The binder, a nanobody, covers a helix, a neighboring strand, the loop joining them and the N-terminus of its target, a bacterial thioredoxin-like fold domain-containing protein.

Target sequence: MKEVKVLGTGCAKCKTLVAMVEQAAMRTGTAIDLEKVEDMARIIGYGVMATPALVIEGRVVHSGSLPEAGAIDRLLQES

Starting nanobody: QLQLVESGGGLVQPGGSLRLSCEASGFISSSGHTGWYRQAPGKQRELVAFILSDGSTDYADSVKGRFTISRDNAKNTVYLQMNSLRPEDTAIYYCATLRILSPGSRPLYFYWGKGTPVTVSS

Modelled complex:
Amino acid sequence: MKEVKVLGTGCAKCKTLVAMVEQAAMRTGTAIDLEKVEDMARIIGYGVMATPALVIEGRVVHSGSLPEAGAIDRLLQES
Amino acid sequence: QLQLVESGGGLVQPGGSLRLSCEASGFISSSGHTGWYRQAPGKQRELVAFILSDGSTDYADSVKGRFTISRDNAKNTVYLQMNSLRPEDTAIYYCATLRILSPGSRPLYFYWGKGTPVTVSS
């Protein structure tokens, strides 16, 4: 199981990123612990300057835009 | 209990067609994302197709144009229509649903069916 967080305040790009993560889970057959982090204090605590942001296993792997779908697949499949 | 039951598998000649069914019980199929996966002996399980809760679909490249995934909400069932079958489609086909265990809960779990075998052979 992969721990995944999407940081953002509910914007359209934030909703798109959540959907992209769920689709990557379907493509890879990977169980995920997906959390939508919308609380600004928590978002600031990750040190990102822009949303949406993607956090996988505690590490910010992307921020300020939408990643490519293939990048999410690879990140979910890493040990 | 929460179950997915596959049916519709069998033996078919190359070029033939089968329709697989995945009936959900204990939860609403459209509350999650449901996919079909297949595993041939000695190989890794691979995605075939999925249908999201909003009805959007995607397919593995190897089956595009030949297979169609669909959902009948009244029957709580997801279908995989398999046309133009080839020997390399021979596998055990599993359906699985990624769903939230309860509103607002984490994590999202896959619930897997037991599988239905498909053999494509002359």

Numbering runs sequentially along each chain, without an antibody scheme. The target's helix presents Glu22, Gln23, Met26 and Arg27 to the nanobody's framework and three binding loops (CDR1 to CDR3). CDR3 also follows the target's loop and strand from Gly29 to Glu35. All structures and binding changes here come from computational prediction, not from experiments.

Each variant is built on and compared with the reference, the best design so far.

## Variant 1: T34L + P107M

Binder Thr34 grazes target Met26, and Pro107 rests on target Met1 and Asp33. What do leucine and methionine do in their places?

Result: The pair is predicted to destabilize the complex. No reliable pose emerges, and neither substitution can be singled out.

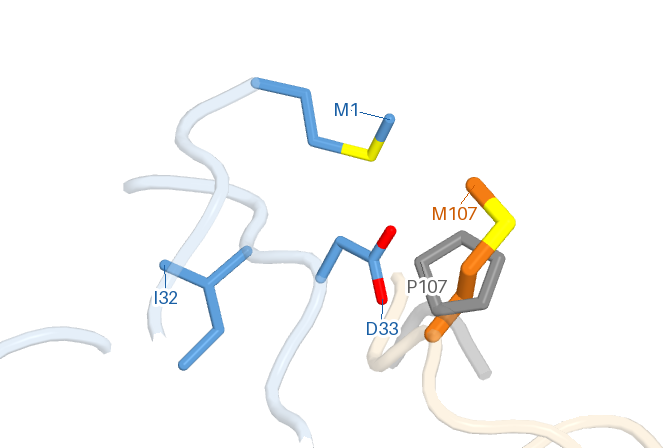
P107M near target Met1, Ile32 and Asp33, with the old side chain gray, the new one orange and target residues blue. The close-ups each come from a single predicted structure, whose polar contacts are dashed; some don't hold up in repeat predictions, and the text doesn't count them.

## Variant 2: L108Y + F110W

Binder Leu108 touches target Ile32 and Leu34, pairing backbones with Ile32, while Phe110 covers target Ala25, Met26 and Gly29 to Ala31. How do larger aromatics fare?

Result: Predicted stability is essentially unchanged, so the reference stays. Tyrosine hydrogen-bonds to target Glu22 and tryptophan to the Thr30 backbone, gains perhaps offset by reduced packing on target Ala25 and Met1.

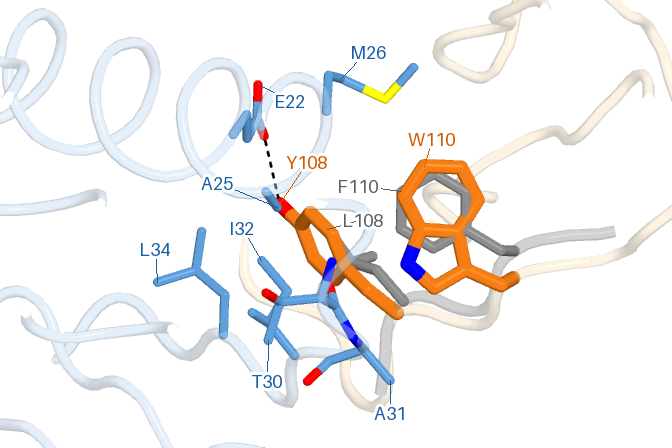
L108Y + F110W among target Glu22, Met26, Thr30, Ile32 and Leu34.

## Variant 3: R106T

Binder Arg106 forms salt bridges with target Asp33 and Glu35. What happens with a short, neutral threonine?

Result: The complex is predicted to be destabilized. Losing the charge pairing is a plausible cause, though the pose is uncertain.

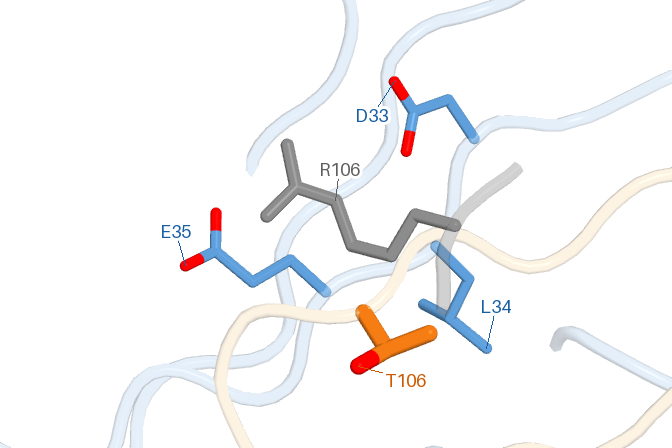
R106T beside target Asp33, Leu34 and Glu35.

## Variant 4: I100R

Ile100, in CDR3, has no consistent contact with the target. Does an arginine there matter?

Result: I100R is predicted to stabilize the complex greatly and enters the reference. Arg100 only brushes target Glu22 and Leu34, while binder Arg106 gains a backbone hydrogen bond with Leu34. Positive charge probably suits this acidic patch and may help seat CDR3.

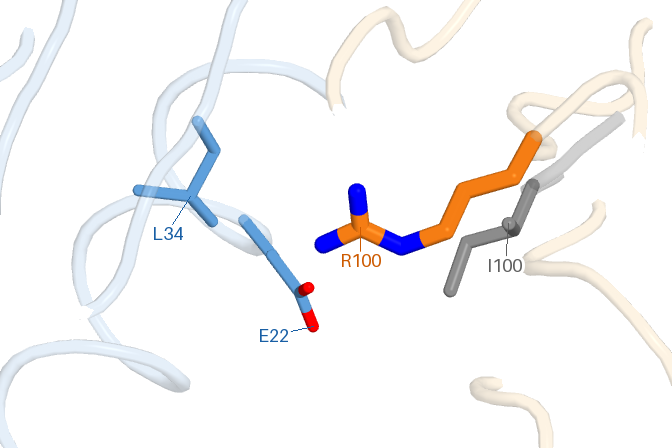
I100R near target Glu22 and Leu34.

## Variant 5: G35V + R100M

Binder Gly35 lightly touches target Met26, as Arg100 does target Glu22 and Leu34. What if both become hydrophobic?

Result: Strong destabilization is predicted, with no dependable pose. Valine may crowd the binder near target Met26, and methionine removes the charge, but their effects cannot be separated.

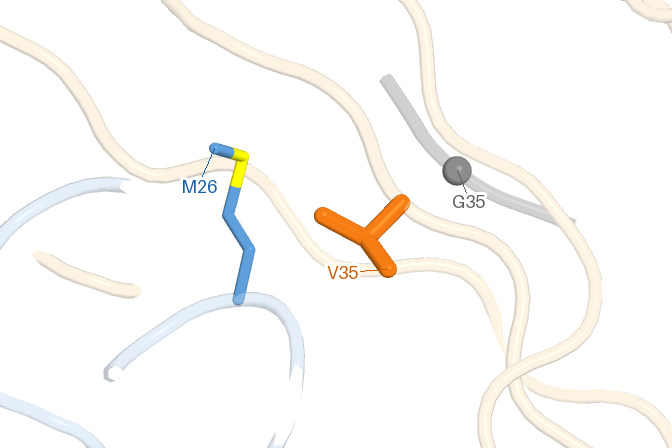
G35V near target Met26.

## Variant 6: H33L

His33, in CDR1, hydrogen-bonds to target Glu22 and lies against it and Met26. How does leucine compare?

Result: Leucine is predicted to destabilize the complex severely. It touches target Glu22, Gln23 and Met26, and contacts appear elsewhere, including a salt bridge from binder Asp58 to target Arg27. These apparently cannot make up for the lost hydrogen bond.

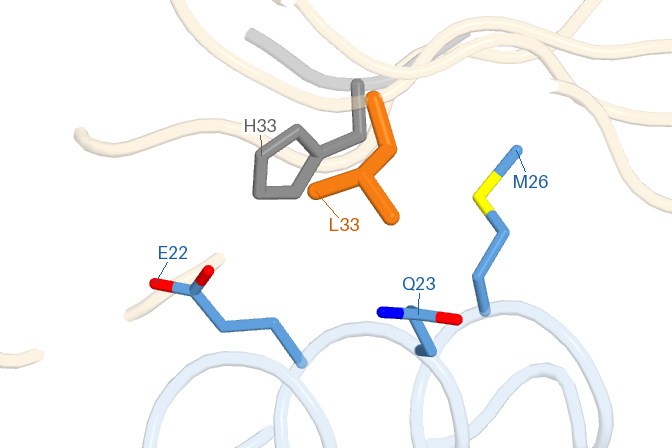
H33L against target Glu22, Gln23 and Met26.

## Variant 7: S29L + R106T

Binder Ser29 makes no regular contact, while Arg106 bridges target Asp33 and Glu35 close to the like-charged target Lys5. What follows from replacing both?

Result: Together they are predicted to stabilize the complex, and both are kept. Binder Leu29 still has no regular partner. Thr106 hydrogen-bonds to target Asp33 and fits against Leu34 and Glu35, while binder Arg100 gains a hydrogen bond to the Leu34 backbone. Since R106T fared poorly in variant 3, any benefit likely depends on Arg100 or on S29L.

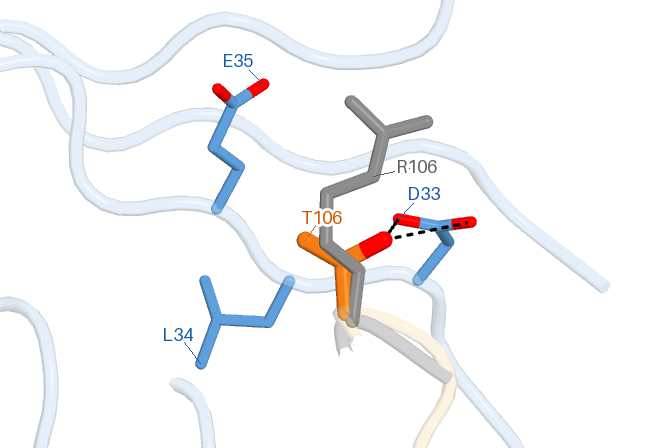
R106T along target Asp33, Leu34 and Glu35.

## Variant 8: F50Y + P107S + Y109I

Binder Phe50 contacts target Gln23 and Met26. Pro107 and Tyr109 share target Met1, with the proline also reaching Asp33. What does exchanging all three do?

Result: The trio is predicted to destabilize the complex. Serine adds a hydrogen bond to target Asp33, but Tyr50 loses target Gln23, Ile109 scarcely reaches Met1, and Arg100 loses its bond to target Leu34. The losses probably outweigh the gain.

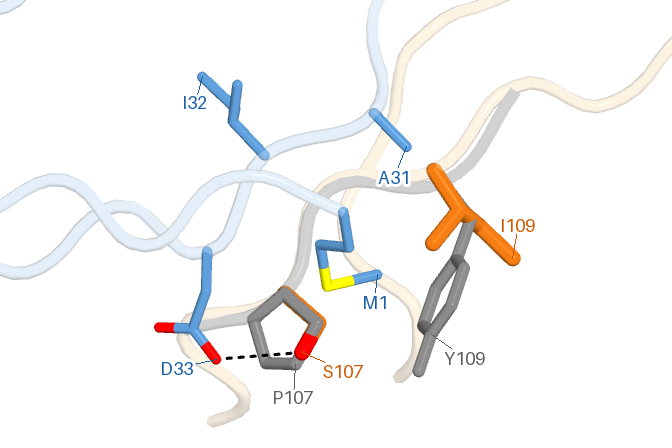
P107S + Y109I near target Met1, Ala31, Ile32 and Asp33.

## Variant 9: H33Y + F110V

Binder His33 bonds to target Glu22, and Phe110 spans the target's helix end and loop. What if the first grows and the second shrinks?

Result: The prediction is a sharply destabilized complex without a trustworthy pose. A disrupted hydrogen bond, reduced packing or both could be responsible.

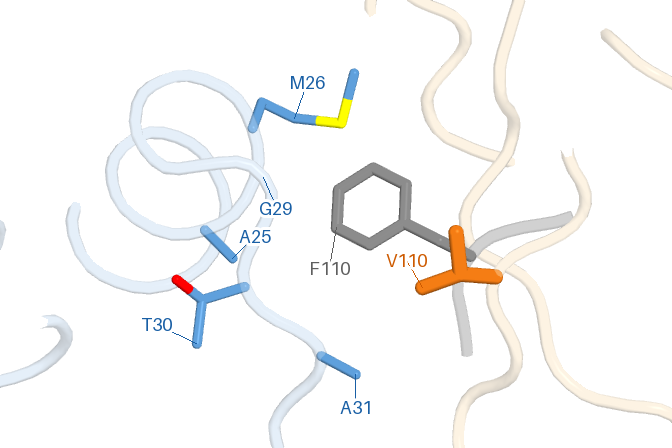
F110V, laid onto the earlier design's pose, with target Ala25, Met26, Gly29, Thr30 and Ala31.

## Variant 10: T106S

Binder Thr106 hydrogen-bonds to target Asp33 and leans on Leu34 and Glu35. Does its methyl group, absent in serine, matter?

Result: Removing it is predicted to destabilize the complex. The Asp33 bond survives, but target Leu34 loses both this packing and its bond from Arg100. In this reference, the methyl may help position the loop.

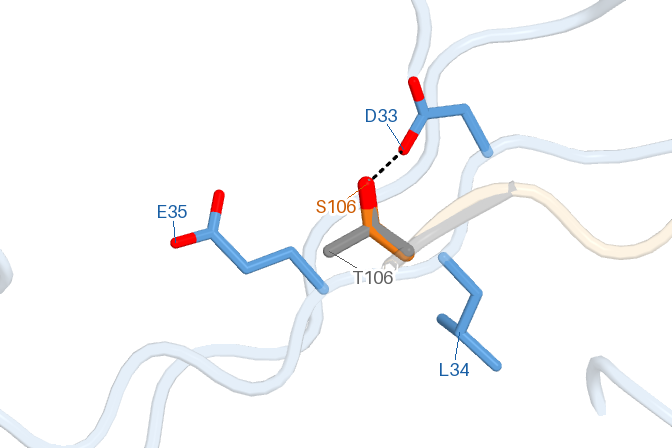
T106S beside target Asp33, Leu34 and Glu35.

## Variant 11: T106W

How does a bulky tryptophan fare where binder Thr106 offers target Asp33 a hydroxyl?

Result: A large destabilization is predicted. Backbone pairing with target Leu34 and contact with Glu35 persist, but the Asp33 bond and Arg100's bond to Leu34 disappear. The ring seems a poor match for this polar spot.

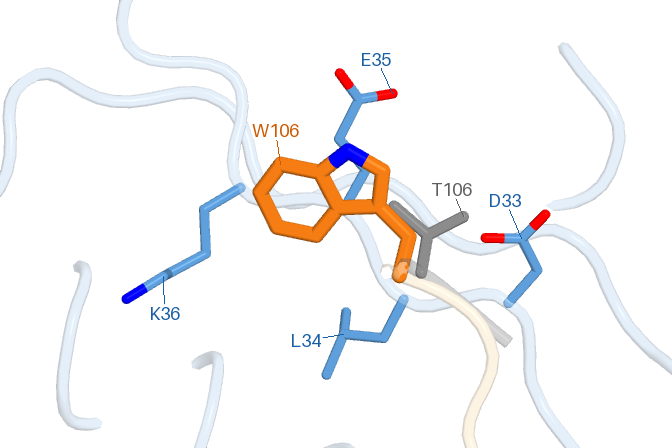
T106W with target Asp33, Leu34, Glu35 and Lys36.

## Variant 12: F50M + L98K

Binder Phe50 and Leu98 both press against target Met26, and Phe50 also meets Gln23. What do methionine and lysine do here?

Result: They are predicted to destabilize the complex heavily, leaving the pose unresolved. Burying a charge beside target Met26 is likely costly, though losing the aromatic ring may contribute.

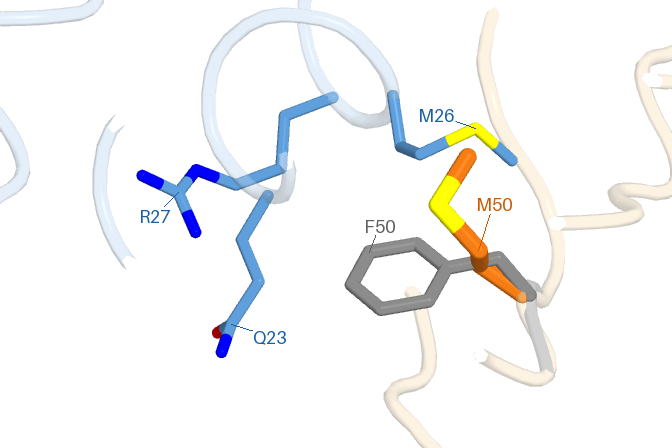
F50M, laid onto the earlier design's pose, with target Gln23, Met26 and Arg27.

## Variant 13: F50Y + T106R

With binder Phe50 on target Gln23 and Met26, and Thr106 bonded to target Asp33, what comes of adding a ring hydroxyl and restoring arginine?

Result: This combination is predicted to destabilize the complex. Salt bridges to target Asp33 and Glu35 return, but packing on target Glu22, Gln23, Asp33 and Leu34 thins, and Arg100's bond to Leu34 goes. Close fit may count for more than charge pairing here, although neither substitution is isolated.

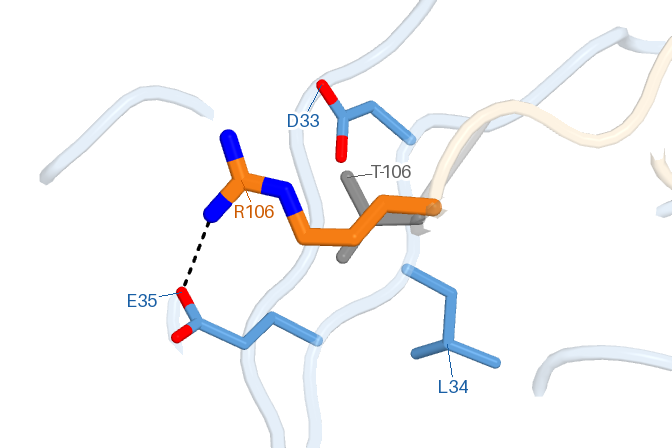
T106R facing target Asp33, Leu34 and Glu35.

## Variant 14: G35V + P107I

Binder Gly35 borders target Met26, and Pro107 sits against target Met1 and Asp33. How do branched side chains compare?

Result: The complex is predicted to be greatly destabilized, and no clear pose is found. Glycine and proline both shape the backbone, so either replacement might distort the binding surface.

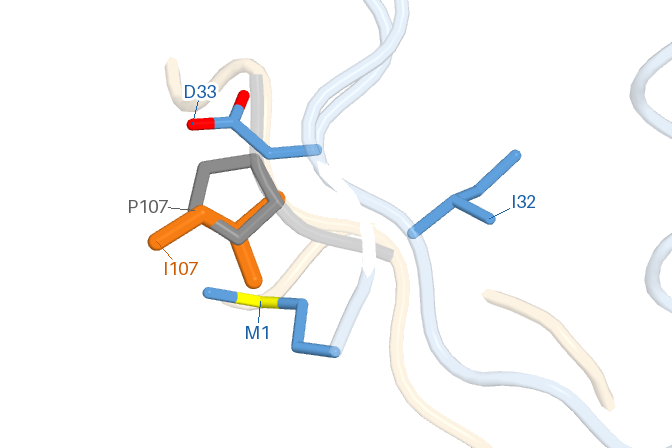
P107I near target Met1, Ile32 and Asp33.

## Variant 15: T106L

Binder Thr106 combines a hydrogen bond to target Asp33 with packing on Leu34 and Glu35. What does leucine offer?

Result: Leucine is predicted to destabilize the complex markedly. It keeps the backbone pairing but loses the Asp33 bond and Leu34 packing, and binder Pro107 slips off Asp33. The carboxylate probably needs a polar partner.

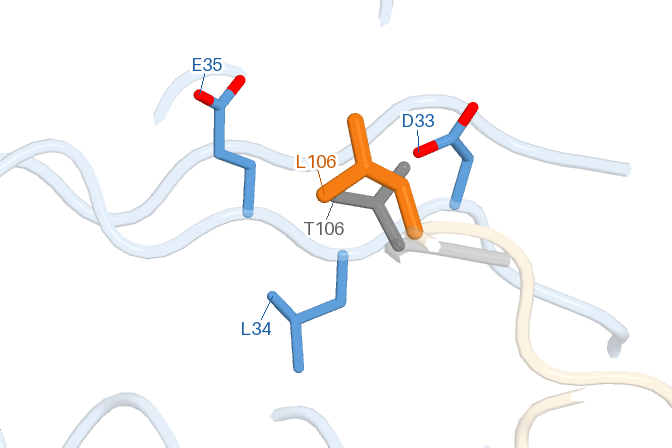
T106L beside target Asp33, Leu34 and Glu35.

## Variant 16: T34N + T106S + F110M

Binder Thr34 skims target Met26, Thr106 engages target Asp33 to Glu35, and Phe110 covers target Ala25, Met26 and the loop. What is the joint effect of replacing them?

Result: The set is predicted to stabilize the complex and becomes the reference. Asn34 still skims Met26, Ser106 keeps the Asp33 bond, and Met110 touches only target Gly29 and Thr30, while binder Tyr37 newly reaches Gly29. Since T106S alone was unfavorable, its companions presumably compensate, but the contacts do not clearly explain how.

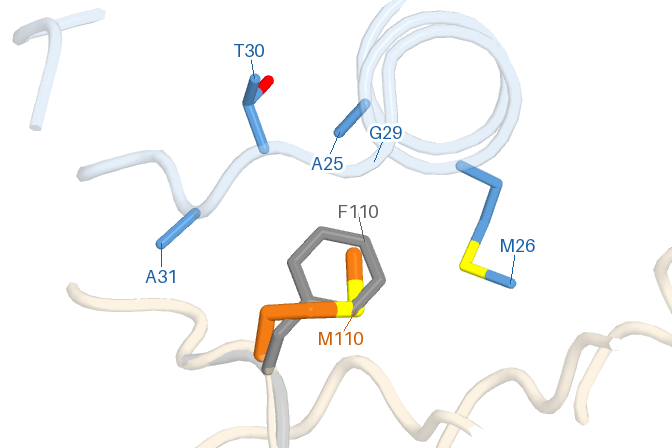
F110M with target Ala25, Met26, Gly29, Thr30 and Ala31.

## Variant 17: S106V

Binder Ser106 hydrogen-bonds to target Asp33. What happens with valine, which is shaped like threonine but nonpolar?

Result: Valine is predicted to destabilize the complex strongly. It retains backbone pairing with target Leu34 and touches Asp33 and Glu35, but makes no side-chain hydrogen bond. Small size alone therefore seems insufficient.

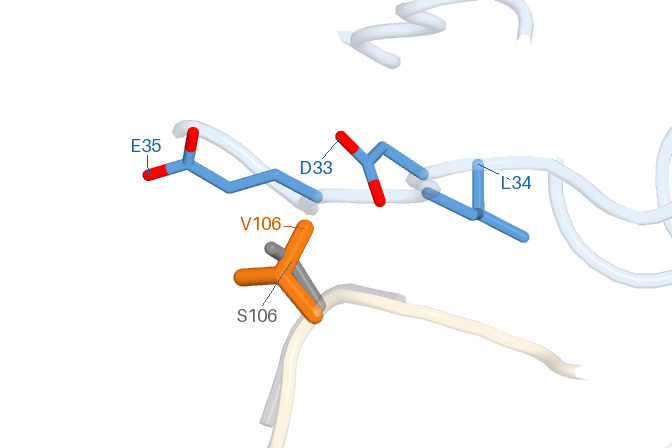
S106V against target Asp33, Leu34 and Glu35.

## Variant 18: G35V + S106F + P107K

Binder Gly35 lies near target Met26, Ser106 bonds to target Asp33, and Pro107 contacts target Met1 and Asp33. What if all three grow?

Result: Severe destabilization is predicted. Without a credible pose, crowding, the lost hydroxyl and an altered loop shape all remain possible causes.

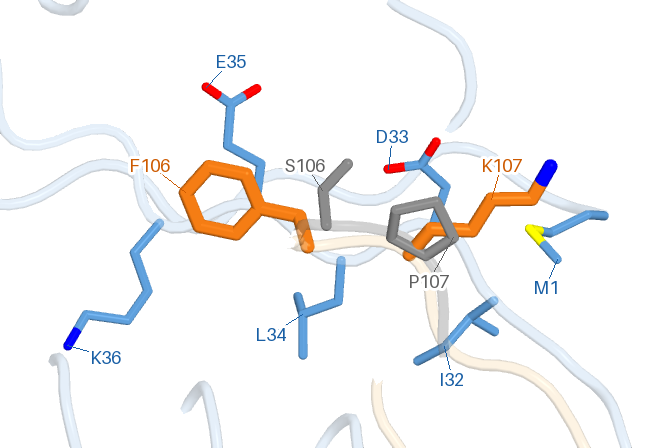
S106F + P107K, laid onto the earlier design's pose, with target Met1 and Ile32 to Lys36.

## The best design

Variant 16 is the best overall. It carries S29L + T34N + I100R + R106S + F110M, which together are predicted to stabilize the complex greatly relative to the start. Its interface is modelled with confidence and includes a salt bridge from binder Arg100 to target Glu22.

Final nanobody: QLQLVESGGGLVQPGGSLRLSCEASGFILSSGHNGWYRQAPGKQRELVAFILSDGSTDYADSVKGRFTISRDNAKNTVYLQMNSLRPEDTAIYYCATLRRLSPGSSPLYMYWGKGTPVTVSS

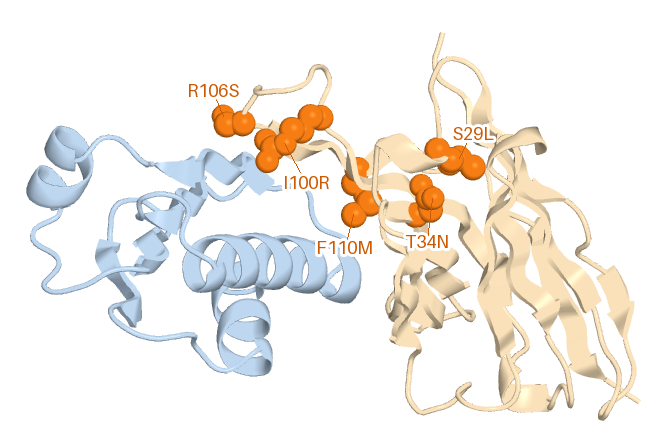
The whole final complex, with the target pale blue, the binder pale orange and side chains that differ from the start as orange spheres.

## What this target wants from a binder

On the helix, the predictions favor polar partners for target Glu22: a hydrogen-bonding histidine at binder position 33 and an arginine at 100, which also reaches the target's Leu34 backbone. Around target Met26 they favor hydrophobic Phe50 and Leu98 with glycine at 35, although these positions change only in combinations.

Along the strand, the favored CDR3 pairs its backbone with target Ile32 and Leu34 through positions 108 and 106. With Arg100 and Leu29 present, position 106 does best with a small hydroxyl-bearing side chain for target Asp33. Pro107 and Tyr109 cover target Met1, and a sizable hydrophobic residue at 110 covers the target's loop.

The predictions argue against leucine at binder position 33 and hydrophobic residues at 106, and less directly against valine at 35, lysine at 98 and replacing Pro107. Extra contacts alone do not ensure a gain in predicted stability, and a substitution that is unfavorable alone can still belong to a favorable combination.